# Substitutions in an antibody against an Oscillibacter protein

The binder, an antibody Fv, covers a target surface made of helix, strands, a loop and a charged C-terminal tail. The target is a 4Fe-4S ferredoxin-type domain-containing protein from unclassified Oscillibacter, or one domain of it. All structures and binding changes here are computed predictions, not observations.

Target: MKRSDYLKLCVSAAMLTYRKPKVLYAGIEYYPEGYEMRFDKSGKAIHTAILRDCAKKNCLFYCPLKKVQEVARDE

Starting binder: VH: EVQLVESGGGLVQPGGSLKLSCAASGFSVSNRSMHWVRQASGKGLEWVGRIRSKLRGSATAYAASMRGRLTISRDDSKNTAFLQMNSLKSDDTAMYYCVILSFVRGAQWGQGTLVTVSS VL: DIVMTQSPLSLSVTPGEPASISCRSSQSSLHSDGKNDYEWYLQKPGQSPQPLIYLDSNRASGVPDRFSGSGSGTDFTLKIIRVEAEDAGTYYCMQLLQGLITFGQGTRLEIK

Co-folded model of the target and the binder:
Amino acid sequence: MKRSDYLKLCVSAAMLTYRKPKVLYAGIEYYPEGYEMRFDKSGKAIHTAILRDCAKKNCLFYCPLKKVQEVARDE
Amino acid sequence: EVQLVESGGGLVQPGGSLKLSCAASGFSVSNRSMHWVRQASGKGLEWVGRIRSKLRGSATAYAASMRGRLTISRDDSKNTAFLQMNSLKSDDTAMYYCVILSFVRGAQWGQGTLVTVSS
Amino acid sequence: DIVMTQSPLSLSVTPGEPASISCRSSQSSLHSDGKNDYEWYLQKPGQSPQPLIYLDSNRASGVPDRFSGSGSGTDFTLKIIRVEAEDAGTYYCMQLLQGLITFGQGTRLEIK
């Protein structure tokens, strides 16, 4: 998923009181909570999505942003 | 980079059948609802139906005007949705579009595929 | 059955002047989803519809800030502050309600 699109979802999820946007990672839906970038030993950027469990809201998951997908608005 | 491409349109006789395809590229359809919308020449947009993701049981819904003549299906392994149309009438002549809805970009439309129902 | 009614059905505007298009739904989305789920599209001749406004007031990518959407309940408005020649085409409103889509009948915008 593009970083700019993902960040828009993070803002929307924080602002909406209903129909909060969700994302899909490894077949499971999450709320987009945040974003992190760091560099590996070779200087290559690593883009990480920070996802919140929809059921256990105290649980966060860190995963590669490129493996995160948008969930359609009417789902 | 992100595209929806409809195909399978053409000329059919009244009472005939046709199966349309909507192939996506640049993203996965597996987590998306796929909508079908049609437009007769010089007329407005008409929603035809949709199919939800497998996570939502691939649930379908259809416009009342289509009265059991349609079947929408999906094959996520081919990144494709289908519209099966039966008992075609001349007033089914239209451009058929597939559409997805997004929280970040609004709707995304394919280019359409033309269906002509004529004797 | 939901009916979306646009007004006017045709509009002719001098370049640089404002335009306003209204849409009314026969059924409010005030149930459990109490918030609006309306969109606006522009279709130019020979093209697929392109998004202008989604989720009531968000401009789609590449849409100039002279376009704005507003409204609540059953009444929605698209405004163009200063119409340009490239704005010519047919405008559609759309409601998403409980996973179903309904379109308005369209408004043709011509530039004088």

Numbering is sequential along each chain. Binder residues are marked VH or VL, and unmarked residues are the target's. Each step modifies the template, the best design so far.

## Step 1

Problem: VH S33 hydrogen-bonds to D74, VH F103 contacts P21, E70 and R73, and VL E39 salt-bridges R73. Is binding weaker or stronger with VH S33Y, VH F103Y and VL E39Y?

Solution: Weaker, as predicted, so the template stays. No reliable pose emerges, leaving no contacts to explain why.

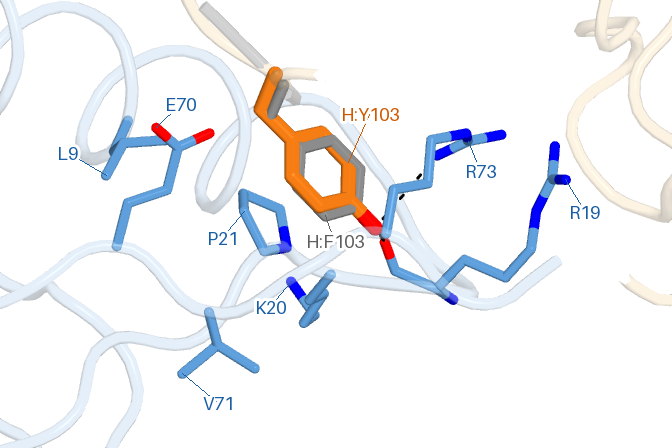
VH F103Y near P21, E70 and R73, with the old side chain gray, the new orange and target residues blue. These views use one predicted model apiece and draw its polar contacts as dashes; some don't hold up in repeat predictions, and the text doesn't count them.

## Step 2

Problem: VH R52 grazes the tail, VH R56 salt-bridges E29, and VL D37 pairs with R19 and R73. How would binding shift with VH R52N, VH R56L and VL D37Y?

Solution: It is predicted to barely shift, and the template stays. The leucine meets D74 and the tyrosine lies against Y18 and R19, so packing may offset the lost salt bridges.

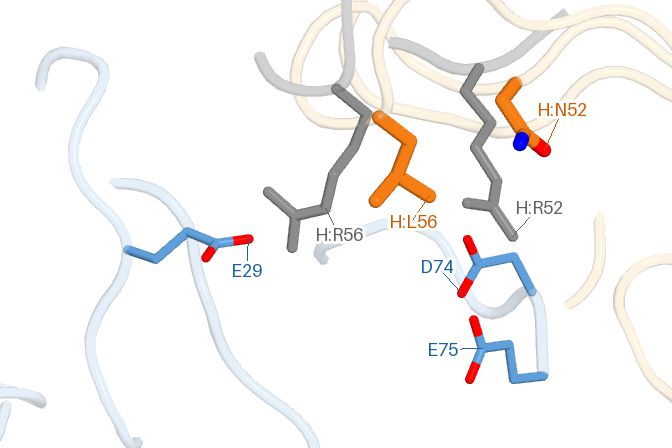
VH R56L and VH R52N with E29, D74 and E75.

## Step 3

Problem: VH N31 touches L24, VL H31 has no steady partner, and VL L55 touches R73. Do VH N31T, VL H31N and VL L55I help or harm?

Solution: They help predicted binding greatly and enter the template. The threonine keeps L24 and hydrogen-bonds to Q69, the asparagine reaches Y18, and the isoleucine keeps R73. VH R56 also pairs with D74. These additions plausibly contribute, though no substitution is isolated.

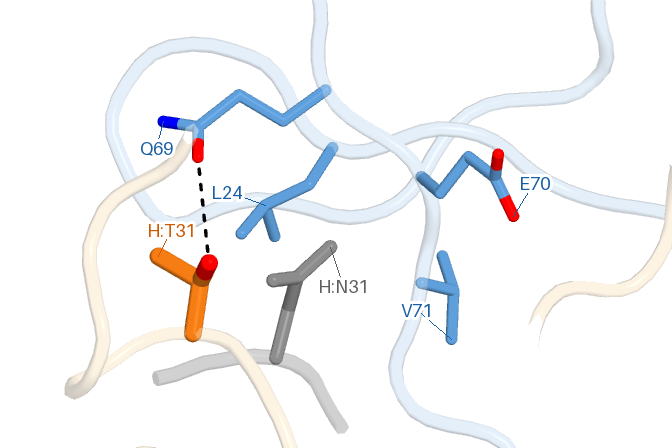
VH N31T with L24 and Q69.

## Step 4

Problem: VH R105 salt-bridges D5, VH A107 lacks steady contact, and VL I55 and VL L96 touch R73. Sort VH R105Y, VH A107G, VL I55L and VL L96N together: stronger binder, weaker binder or no change?

Solution: A weaker binder in the model, so none is kept. The tyrosine only hydrogen-bonds to D5, and the asparagine merely grazes the tail. Lost charge pairing and packing may be responsible.

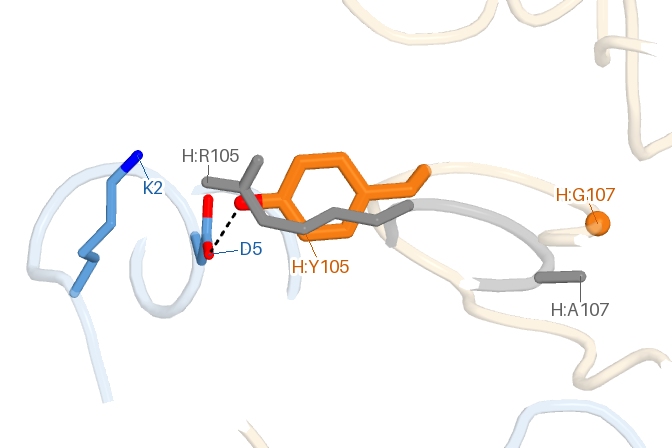
VH R105Y and VH A107G with K2 and D5.

## Step 5

Problem: VH S30 and VH G106 lack steady contacts, VH R32 grazes the tail, and VH F103 contacts E70 and R73. Are VH S30N, VH R32H, VH F103H and VH G106L jointly affinity-enhancing, affinity-reducing or affinity-neutral?

Solution: Affinity-enhancing by prediction, and all are carried forward. VH N30 hydrogen-bonds to Q69, VH H32 touches A72, and the VH L106 backbone bonds to R73. VH H103 fits against L9 and P21 while bonding to the R19 backbone, which phenylalanine's ring cannot do. The added hydrogen bonding may explain the gain.

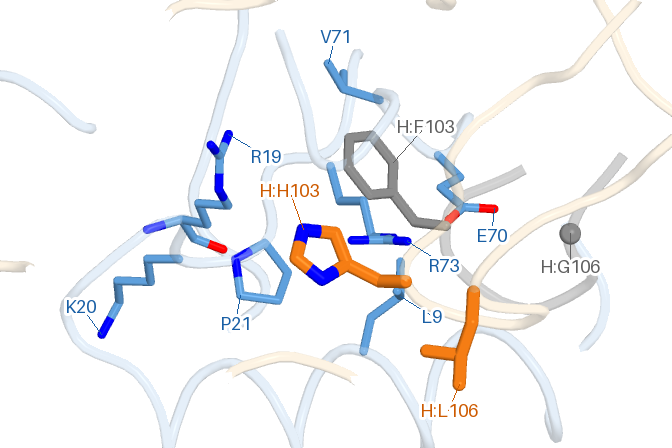
VH F103H and VH G106L with L9, R19, P21 and R73.

## Step 6

Problem: VH S53 hydrogen-bonds to E75, VH L101 lies along R73 and D74, and VH R105 pairs with D5. Weaker or stronger with VH S53Y, VH L101T and VH R105N?

Solution: Much weaker in the model, so the template stays. The tyrosine bonds to E29 instead of E75, the threonine loses leucine's packing, and the asparagine offers D5 only a neutral hydrogen bond. The hold on both tail and helix probably suffers.

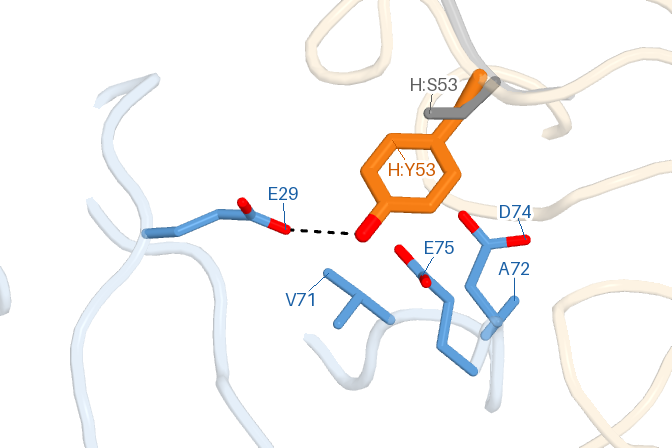
VH S53Y with E29, V71, D74 and E75.

## Step 7

Problem: VH S102 hydrogen-bonds to E70 and R73, VL N58 lacks steady contact, and VL L96 touches R19 and D74. How would binding respond to VH S102R, VL N58D and VL L96F?

Solution: It is expected to weaken, so none is kept. The arginine salt-bridges D5 and E70, but VH H103 loses its bonds to R19 and E70, and the phenylalanine misses R19. New charge pairs apparently fail to compensate.

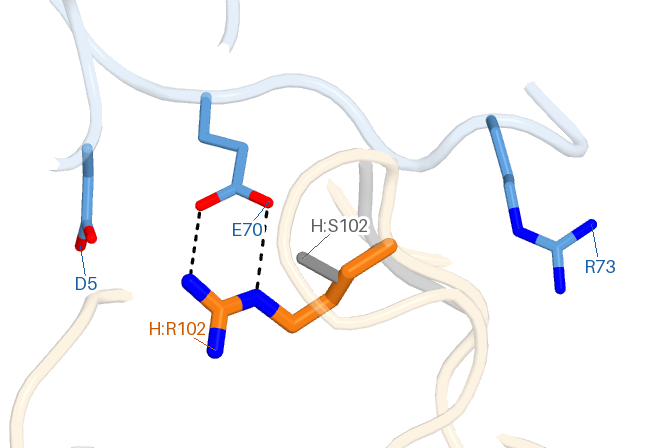
VH S102R with D5, E70 and R73.

## Step 8

Problem: VH T31 touches L24 and V71 and bonds to the tail's backbone, VH S33 bonds to E75, and VL D37 pairs with R19. Do VH T31R, VH S33A and VL D37E help or harm?

Solution: They harm predicted binding badly and are dropped. The arginine retains only L24, the alanine loses the E75 bonds, and the glutamate switches to R73. Small hydroxyl side chains seem to suit the tail better.

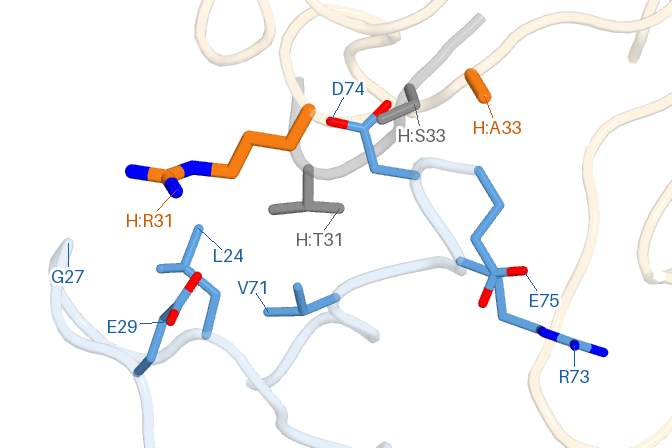
VH T31R and VH S33A with L24, V71 and E75.

## Step 9

Problem: VH S33 hydrogen-bonds to E75, while VL S29 has no steady partner. Where does VH S33T with VL S29L belong: stronger binder, weaker binder or no change?

Solution: A stronger binder by prediction, and the new template. Threonine keeps the E75 bonds and, with an extra methyl, also touches D74. The leucine makes no steady contact, yet VL K35 and VL N58 now reach Y18, and VL D33 pairs with R19. Either substitution could contribute, the leucine perhaps by reshaping its loop.

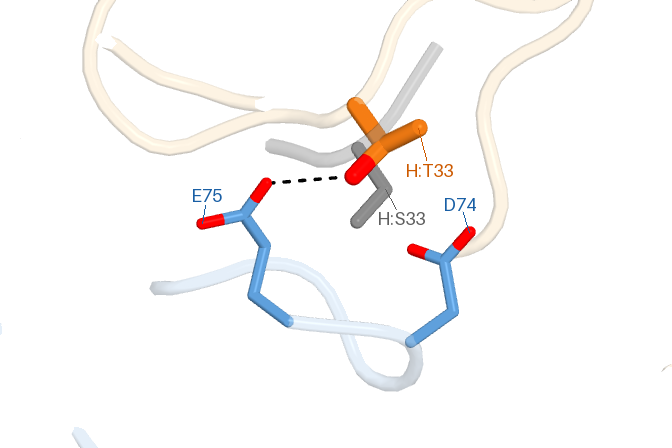
VH S33T with D74 and E75.

## Step 10

Problem: VL N31 grazes R19, and VL I55 rests against it. Weaker or stronger with VL N31Y and VL I55L?

Solution: Neither, the model predicts, so the template stays. Both new side chains touch R19, but neighbouring Y18 contacts disappear, possibly cancelling any gain.

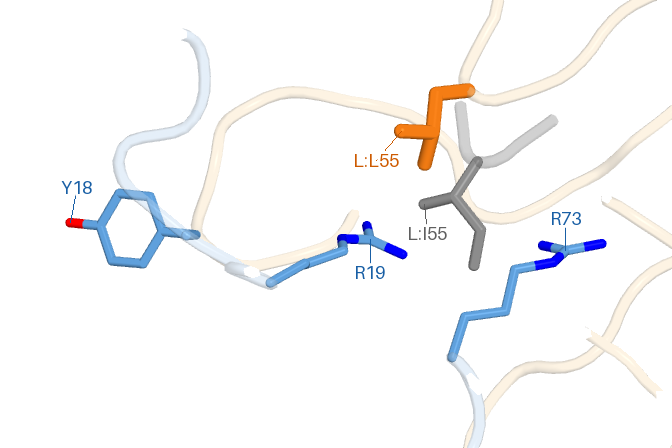
VL I55L with Y18, R19 and R73.

## Step 11

Problem: VH H32 touches A72, VH H103 sits among L9, P21 and R73, and VH V104 meets D5, L9 and E70. How would binding shift with VH H32S, VH H103K and VH V104H?

Solution: It is predicted to weaken sharply, and the template stays. The variant cannot be placed confidently, so contacts offer no explanation. Lysine's positive charge might be unwelcome near R19 and R73.

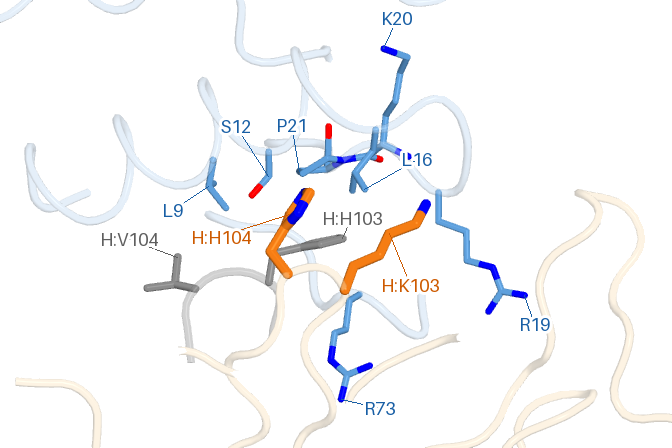
VH H103K and VH V104H, overlaid on the template's pose, with L9, R19, P21 and R73.

## Step 12

Problem: VH L101 bonds backbone to backbone with R73, VH V104 touches the helix, and VH R105 pairs with D5. Do VH L101W, VH V104R and VH R105K help or harm?

Solution: They severely harm modelled binding and are dropped. The tryptophan keeps only D74, the arginine leaves the helix and pairs with E70, and the lysine loses D5 despite its charge. Added bulk may displace this CDR-H3 loop.

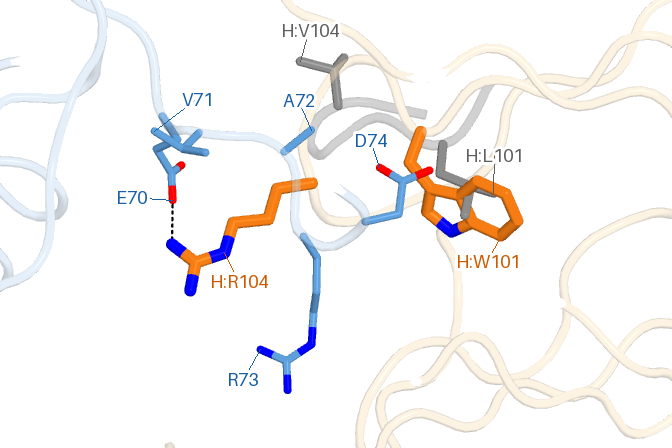
VH V104R and VH L101W with E70, R73 and D74, the template overlaid on the new pose.

## Step 13

Problem: VH R52 bonds to the D74 backbone, VH L106 bonds to R73, and VL D37 and VL I55 engage R19. Sort VH R52L, VH L106V, VL D37S and VL I55R together: stronger, weaker or no change?

Solution: A far weaker binder by prediction, so none is kept. The D74 bond and R19 salt bridge vanish, although the new arginine bonds to the Y18 backbone. Removing an acid and adding a base beside R19 is probably unfavorable.

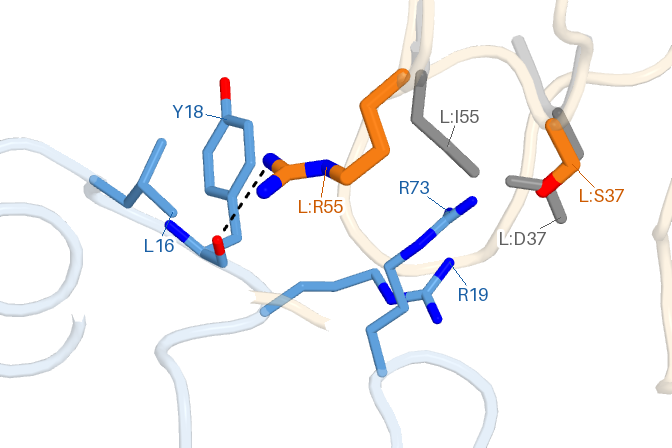
VL I55R and VL D37S with Y18, R19 and R73.

## Step 14

Problem: VH T31 contacts L24 and the tail, and VH V104 meets D5, L9 and E70. Is VH T31S with VH V104L affinity-enhancing, affinity-reducing or affinity-neutral?

Solution: Affinity-neutral as computed, so the template stays. Both preserve their contacts, serine adding Q69 and leucine K8, while VH S28 loses Q69 and VH H103 loses L9. Similar chemistry seems tolerated.

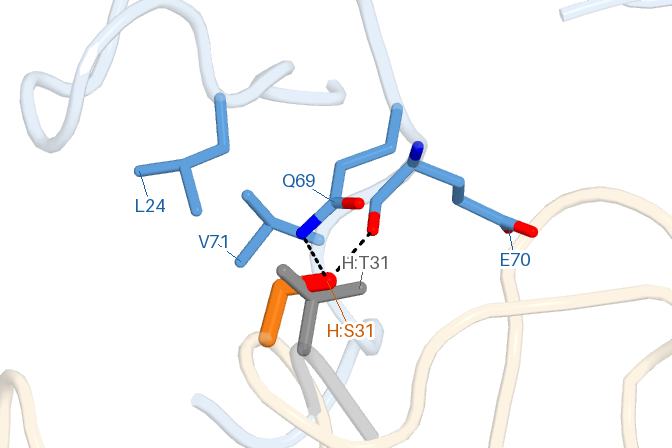
VH T31S with L24, Q69, E70 and V71.

## Step 15

Problem: VH N30 hydrogen-bonds to Q69, and VH T33 and VH S53 to E75. Weaker or stronger with VH N30R, VH T33W and VH S53G?

Solution: Far weaker in the prediction, so none is kept. The arginine and glycine lack steady contacts, while the tryptophan lies against A72, D74 and E75. Its packing apparently cannot replace the lost hydrogen bonds.

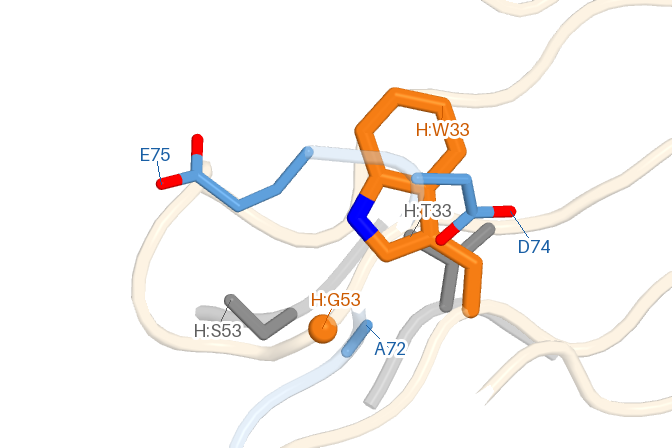
VH T33W and VH S53G with A72, D74 and E75.

## Step 16

Problem: VH S28 hydrogen-bonds to Q69, the VH L106 backbone bonds to R73, and VL K35 touches Y18. How would binding move with VH S28L, VH L106V and VL K35L?

Solution: It is expected to hold level, and the template stays. VH L28 touches Q69, valine keeps the backbone bond, and VL L35 loses Y18. Other gains and losses around Y18 and R19 may balance.

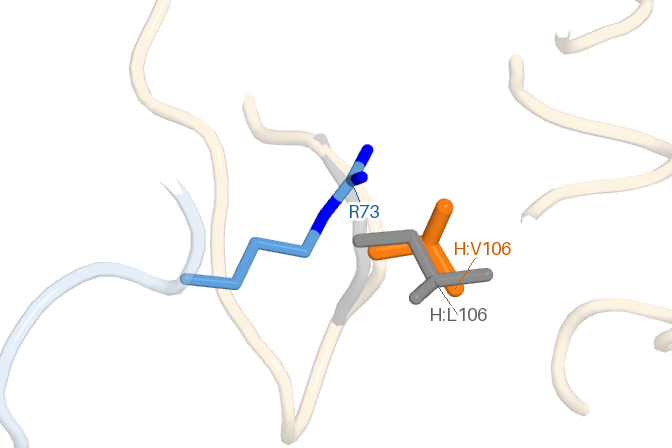
VH L106V with R73.

## What the predictions favor

The best design comes from step 9 and also carries the substitutions of steps 3 and 5. It is predicted to bind far better than the start, with a moderately confident interface.

Final binder: VH: EVQLVESGGGLVQPGGSLKLSCAASGFSVNTHTMHWVRQASGKGLEWVGRIRSKLRGSATAYAASMRGRLTISRDDSKNTAFLQMNSLKSDDTAMYYCVILSHVRLAQWGQGTLVTVSS VL: DIVMTQSPLSLSVTPGEPASISCRSSQSLLNSDGKNDYEWYLQKPGQSPQPLIYIDSNRASGVPDRFSGSGSGTDFTLKIIRVEAEDAGTYYCMQLLQGLITFGQGTRLEIK

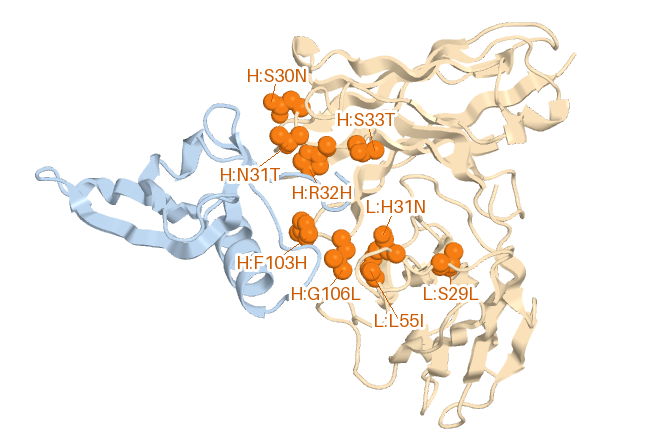
The final complex, with the target pale blue, the binder pale orange and side chains that differ from the start as orange spheres.

Because substitutions come in groups, preferences at single positions are inferences. Along the tail, the predictions favor hydrogen bonding from VH N30 and from small hydroxyl residues at VH 31, VH 33 and VH 53, with VH L101 lying against R73 and D74. Toward the helix, they favor histidine at VH 103, valine or leucine at VH 104, and arginine at VH 105 for D5. Acidic VL D33, VL D37 and VL E39 complement R19 and R73, although tyrosine at VL 37 is tolerated in one combination.

They disfavor large aromatics at VH 33, VH 53 and VH 101, new positive charges at VH 102 to VH 104 or VL 55, and giving up the E75 hydrogen bonds or the D5 salt bridge.